Scientist: The target is a DUF1508 domain-containing protein from Flavobacteriaceae.

Target sequence: MLKIKKESDTSYTFSLQSESGQTLLNSIPFNSREDIDKTIANLKVLIGQSSVFERKTDYNGKFLFTLNNSEGKILGKSMLYSSEAGMENGIKNLKTSISLLPDTIGL

Starting minibinder: SRRTEAELRRIVGIAIEIAEEVLEKLAGQITGEQREDLESLLRRFKRLRDAGEFDMREARRVLISFNIELFVNFPEAYKEFVARVKQ

The predicted pose of the binder on its target:
């Protein structure tokens, strides 16, 4: 589901996985535990906004997406998919995974 | 729909109780890093509780981190925390 990895005192990443353990999103590095926690806490609100998923192809014709914040900054990248349909299913599964995260709105 | 100071003080009190229960009951079962993280959050909560003025922004920040820590590492404590907050 949600995993947080501390690479160093100044480098934290998170990943979101499906119930089967497939990686759906790998985050950019964050400089502090506070920064990564604030980003995670805002994910539910963020995916309720339009245009946060940017769909891409790489130079080998593989498909991927990024999850972007409201300012257009990349927060994380998907794995590579061999098809557009696979990528779209990955987006759907990521939205489901984010919907299950703790609700911190209202604090 | 932001919580009031009184509501956040109550939630901080619950968070302290839950954190102390985890540290006591699971002392031999948690990693050193998990213990350090939870103890750090507990110190911040106690500072909030004991301060002359209640820092609402800090309380929200610490509660966000605590929520995520319990969700990731202590799922049963997370369920208890949510249930007590809703009471």

All structures and binding outcomes here are computed, not measured.

The first mutant of the binder is I68R. What happens?

Colleague: Binder Ile68, on helix 3, rests against target Asp37 and Ile40. With arginine there, computed binding goes down sharply. Arg68 reaches target Ile4 and forms a salt bridge with target Asp37, but lies near target Arg33. Charge repulsion and lost packing probably outweigh the new bridge.

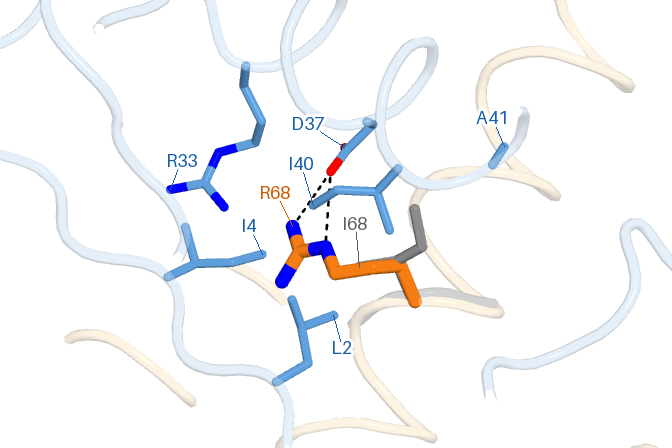
I68R, with the old side chain gray, the new one orange, and target residues including Arg33, Asp37 and Ile40 blue. The close-ups each come from a single predicted structure, whose polar contacts are dashed; the description keeps to bonds found in a majority of the models.

Scientist: What about N67T together with V72F?

Colleague: On helix 3, Asn67 grazes target Pro102 and Asp103, while Val72 contacts target Leu2 and Ile4. The pair is predicted to be very damaging. Thr67 only brushes Asp103, Phe72 loses Ile4, and binder Arg3 loses its backbone hydrogen bond to target Gly106. Phenylalanine may be too bulky, but neither substitution can be blamed alone.

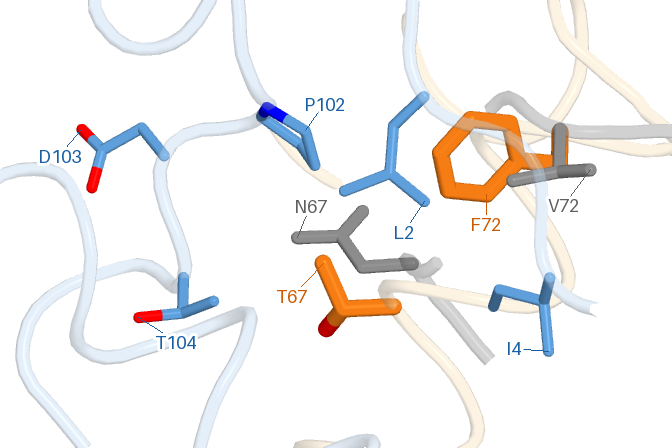
N67T and V72F with target Leu2, Ile4, Pro102 and Asp103.

Scientist: How does R3L fare?

Colleague: Arg3, in a binder loop, lies against target Gly106, and their backbones share a hydrogen bond. The mutant outperforms the start in silico and becomes the incumbent. Leu3 keeps both interactions. Binder Ile64 gains contact with target Leu107, while binder Arg60 loses its hydrogen bond to that residue's backbone. These contacts don't clearly explain the gain.

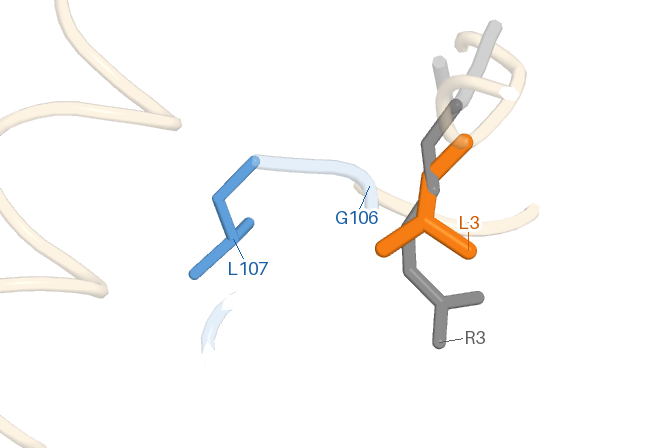
R3L beside target Gly106 and Leu107.

Scientist: With Leu3 carried forward, what does V72I do?

Colleague: In the incumbent, Val72 touches Leu2 on a target strand. The substitution is predicted to be tolerated, with little change, so valine stays. Ile72 also reaches target Ile4, apparently fitting without adding much.

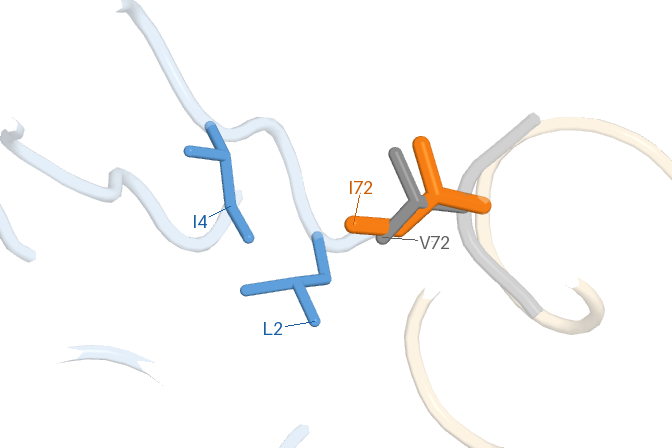
V72I beside target Leu2 and Ile4.

Scientist: And R60I?

Colleague: Arg60, on helix 3, leans on Leu107, the target's last residue. Computed binding goes down. Ile60 still meets Leu107, but binder Leu63 no longer does, and Leu3 loses its hydrogen bond to target Gly106. New contacts from binder Asn67 to target Asp103 and binder Phe81 to target Ile105 suggest that the target's tail settles differently, and less favorably.

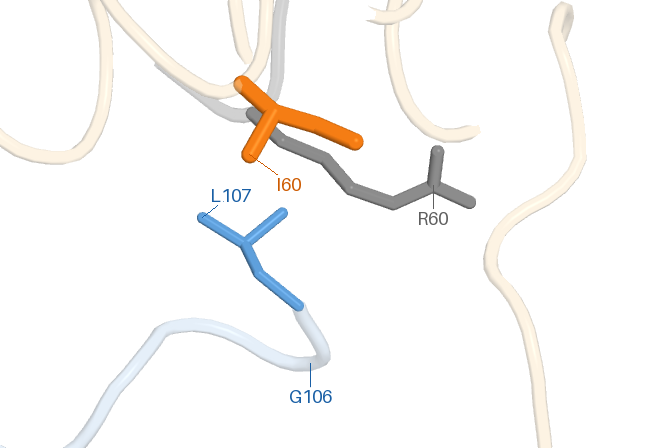
R60I with target Gly106 and Leu107.

Scientist: What comes of I68T?

Colleague: Ile68 sits against Asp37 and Ile40 on the target's helix. This mutant badly underperforms the incumbent in silico. Thr68 only skims target Ile4 and Asp37, and Leu3's backbone bond is lost. Taken with the arginine result, this suggests the site needs a hydrophobic side chain large enough to fill it.

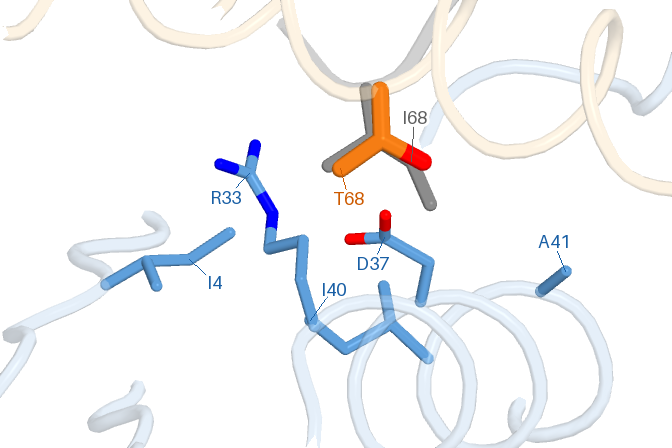
I68T among target Ile4, Asp37 and Ile40.

Scientist: What does F71L do?

Colleague: Phe71, on helix 3, spans target Leu2, Leu101 and Pro102. Leucine is predicted to be damaging. It retains only Pro102, and binder Leu3 leaves target Gly106, although binder Asn67 gains contacts with target Thr104 and Ile105. The ring probably bridges the target's strand and loop in a way leucine cannot.

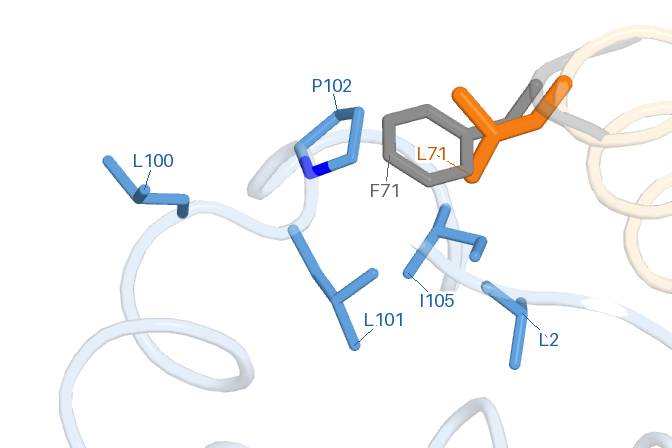
F71L with target Leu2, Leu101 and Pro102.

Scientist: How about R60W?

Colleague: Arg60 contacts target Leu107, and with tryptophan in its place computed binding goes down steeply. Trp60 lies on target Thr104 and Ile105 instead. Binder Leu3 shifts from target Gly106 to Leu107, which binder Leu63 loses. The large ring seems to pull the tail into another arrangement.

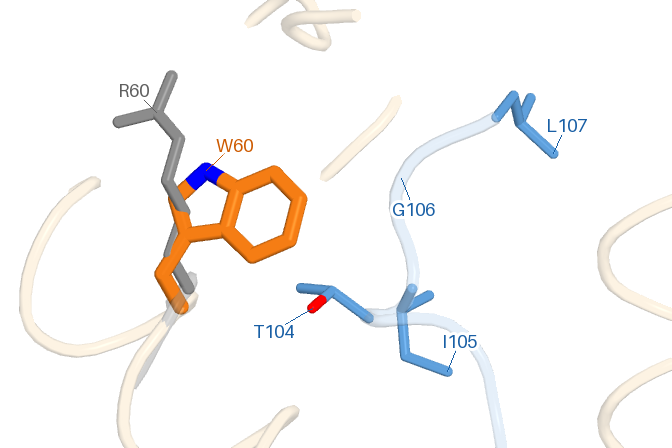
R60W alongside target Thr104, Ile105, Gly106 and Leu107.

Scientist: And R60Y?

Colleague: This also replaces the arginine resting on target Leu107. The mutant underperforms in silico. Tyr60 and binder Leu3 and Leu63 gather around target Ile105, while binder Leu63 and Ile64 lose Leu107 and Leu3's backbone bond breaks. Contact with Ile105 appears a poor exchange for holding the tail's end.

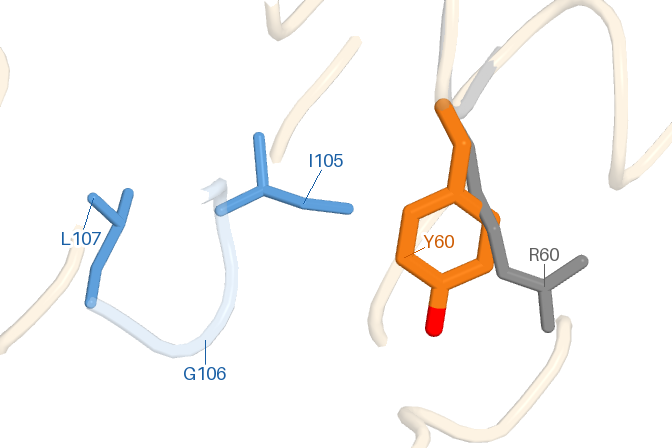
R60Y with target Ile105, Gly106 and Leu107.

Scientist: What happens with R60L?

Colleague: The starting point is again Arg60 against target Leu107. Leucine is predicted to be severely damaging. It hardly reaches Leu107, binder Leu63 loses that residue, and Leu3's bond to target Gly106 disappears. Arginine's length, or its positive charge near the target's terminal carboxylate, may help position the tail.

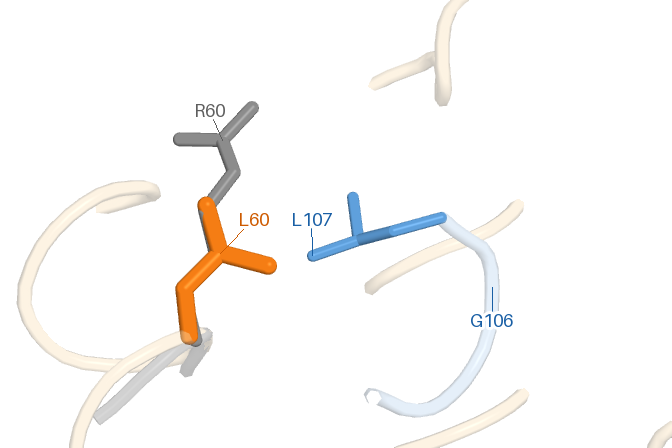
R60L near target Gly106 and Leu107.

Scientist: What is the effect of S65E?

Colleague: Ser65, on helix 3, hydrogen-bonds to target Asp37. Computed binding stays about level, and the incumbent stands. Glu65 lies along target Arg33 but near the like charge of target Asp37, and binder Glu69 loses its salt bridge to Arg33. The gain and losses may cancel.

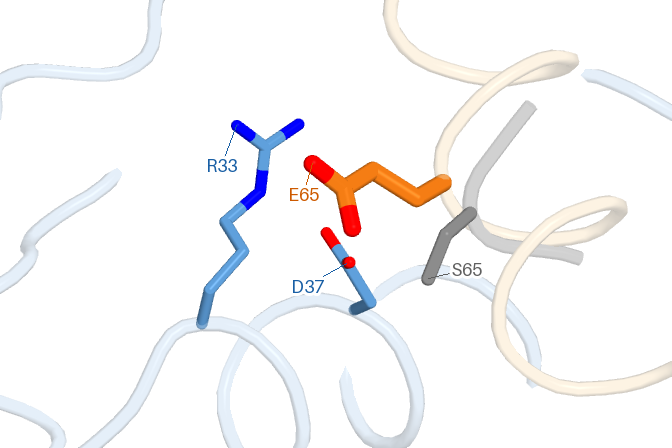
S65E with target Arg33 and Asp37.

Scientist: And R61Y combined with I64T?

Colleague: Both are on helix 3, where Arg61 forms a salt bridge with target Glu34 and Ile64 contacts target Asp37 and Leu107. The combination underperforms in silico. Tyr61 touches Glu34 without the charge pairing, and Thr64 makes only glancing contact with target Ala41 and Leu107. Either loss could be responsible.

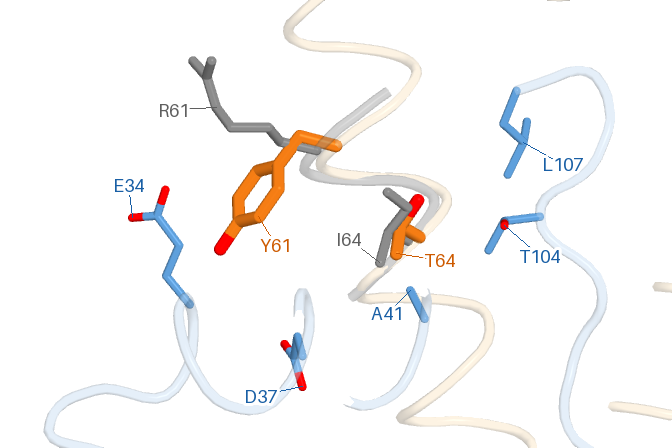
R61Y and I64T with target Glu34, Asp37, Ala41 and Leu107.

Scientist: What about I64N alone?

Colleague: Ile64 links the target's helix and tail through Asp37 and Leu107. Computed binding goes down a long way. Asn64 hydrogen-bonds to the backbone of target Asp37 but gives up the packing, and Leu3's backbone bond goes too. A polar contact apparently cannot replace nonpolar bulk here.

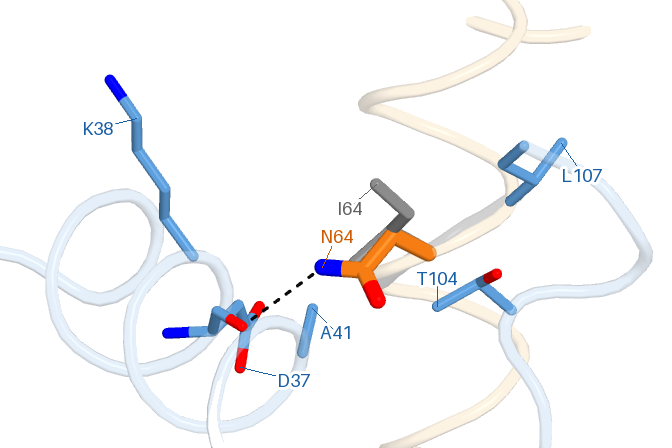
I64N among target Asp37, Lys38, Ala41 and Leu107.

Scientist: How does Y78G turn out?

Colleague: Tyr78, on helix 4, rests on target Pro102. The substitution is predicted to be highly damaging. Gly78 has no lasting contact with the target. Aromatic rings pair well with proline, so that loss probably matters, and glycine may also loosen the helix.

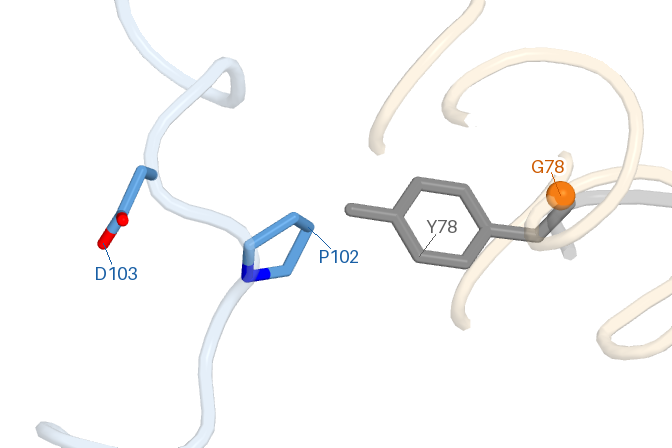
Y78G near target Pro102 and Asp103.

Scientist: And R60V?

Colleague: With valine replacing the arginine that lies against target Leu107, computed binding goes down. Val60 keeps that contact, but binder Leu63 loses it, and Leu3 loses its bond to target Gly106. Those losses accompany every replacement tried at 60, suggesting that arginine supports its neighbors' hold on the tail.

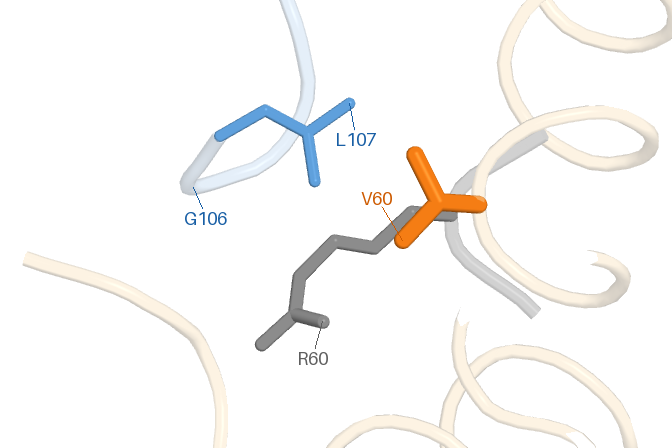
R60V beside target Gly106 and Leu107.

Scientist: What do E24R and N67Y do together?

Colleague: Glu24, on helix 1, has no consistent target contact, and Asn67 only brushes target Pro102 and Leu107. The pair is predicted to be advantageous, and both substitutions join Leu3 in the incumbent. Tyr67 now sits firmly against Pro102 and Leu107, while Arg24 makes no steady contact. The ring plausibly fills an underused space, though its effect isn't separated from the charge reversal at 24.

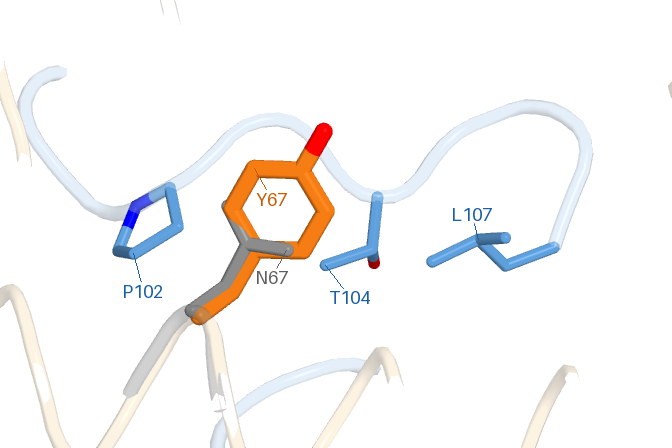
N67Y with target Pro102, Thr104 and Leu107.

Scientist: On that background, what about E33D with F71W?

Colleague: Binder Glu33, on helix 2, grazes target Lys6, and Phe71 contacts target Leu2, Leu101 and Pro102. This mutant underperforms by a wide margin in silico. Asp33 makes no stable contact, Trp71 trades Leu2 for target Leu100, and binder Ile64 loses a contact with target Thr104. Leu71 also lost Leu2, hinting that this contact matters, but E33D may contribute.

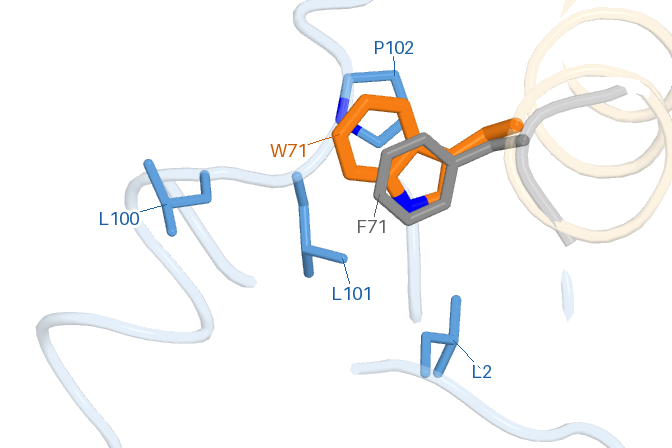
F71W among target Leu2, Leu100, Leu101 and Pro102.

Scientist: How does V72I do in this incumbent?

Colleague: Here Val72 already touches target Leu2 and Ile4. Computed binding is essentially unchanged, so valine remains. Ile72 keeps the same partners, while binder Arg61 gains packing against target Glu34 and binder Asp37 loses its salt bridge to target Arg33. Either branched side chain seems to fit.

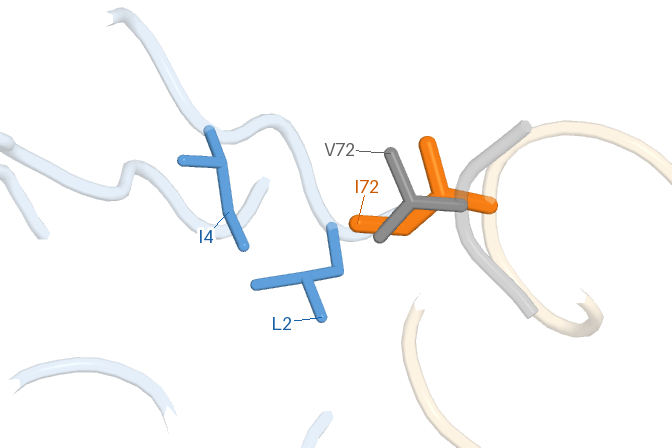
V72I with target Leu2 and Ile4.

Scientist: And D37F?

Colleague: The binder's own Asp37, on helix 2, forms that salt bridge with target Arg33. Computed binding goes up, making this mutant the incumbent. Phe37 lies against Arg33, and binder Tyr67 takes over contact with target Thr104 from Ile64. An aromatic face against arginine, possibly a cation–pi interaction, may be worth more than a salt bridge competing with water.

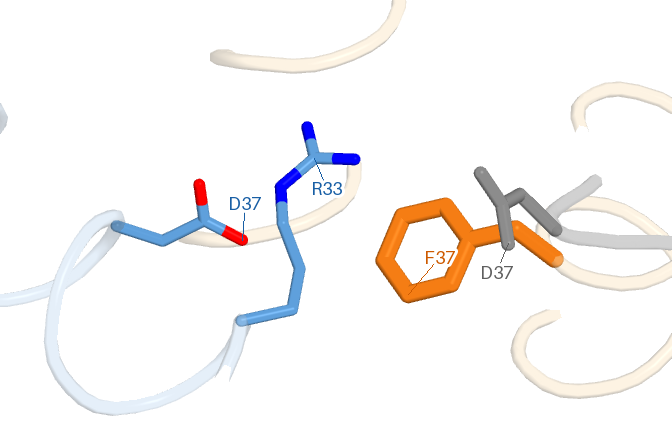
Binder substitution D37F with target Arg33 and Asp37.

Scientist: Which design is best overall?

Colleague: The one carrying R3L, E24R, D37F and N67Y. It far outperforms the start in silico, and its interface is predicted with confidence.

Final sequence: SRLTEAELRRIVGIAIEIAEEVLRKLAGQITGEQREFLESLLRRFKRLRDAGEFDMREARRVLISFYIELFVNFPEAYKEFVARVKQ

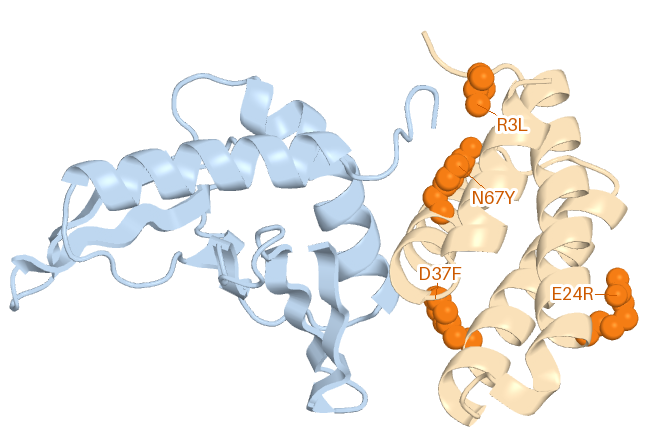
The final complex, with the target pale blue, the binder pale orange and side chains that differ from the start as orange spheres.

Scientist: So what does this target want from a binder?

Colleague: The predictions favor a closely fitted hydrophobic face on helix 3. That means isoleucine at 64 between target Asp37 and Leu107, isoleucine at 68 against target Asp37 and Ile40, and valine or isoleucine at 72 against target Leu2 and Ile4. They also favor aromatic rings around target Pro102, supplied by binder Tyr67, Phe71 and Tyr78, with Phe71 reaching across to target Leu2. The predicted benefit of Tyr67 is seen only alongside Arg24.

At the target's tail, they favor binder Leu3 with its backbone bonded to Gly106, and binder Arg60 and Leu63 against Leu107. Beside target Arg33, phenylalanine is preferred to aspartate at binder position 37. Modelled salt bridges join binder Glu33, Arg61 and Glu69 to target Lys6, Glu34 and Arg33, respectively, though their individual worth isn't established, and binder position 65 accepts serine or glutamate.

The predictions disfavor polar side chains at 64 or 68, leucine at 71, glycine at 78, and aliphatic or aromatic replacements for Arg60, even when these bring new contacts elsewhere along the target's tail.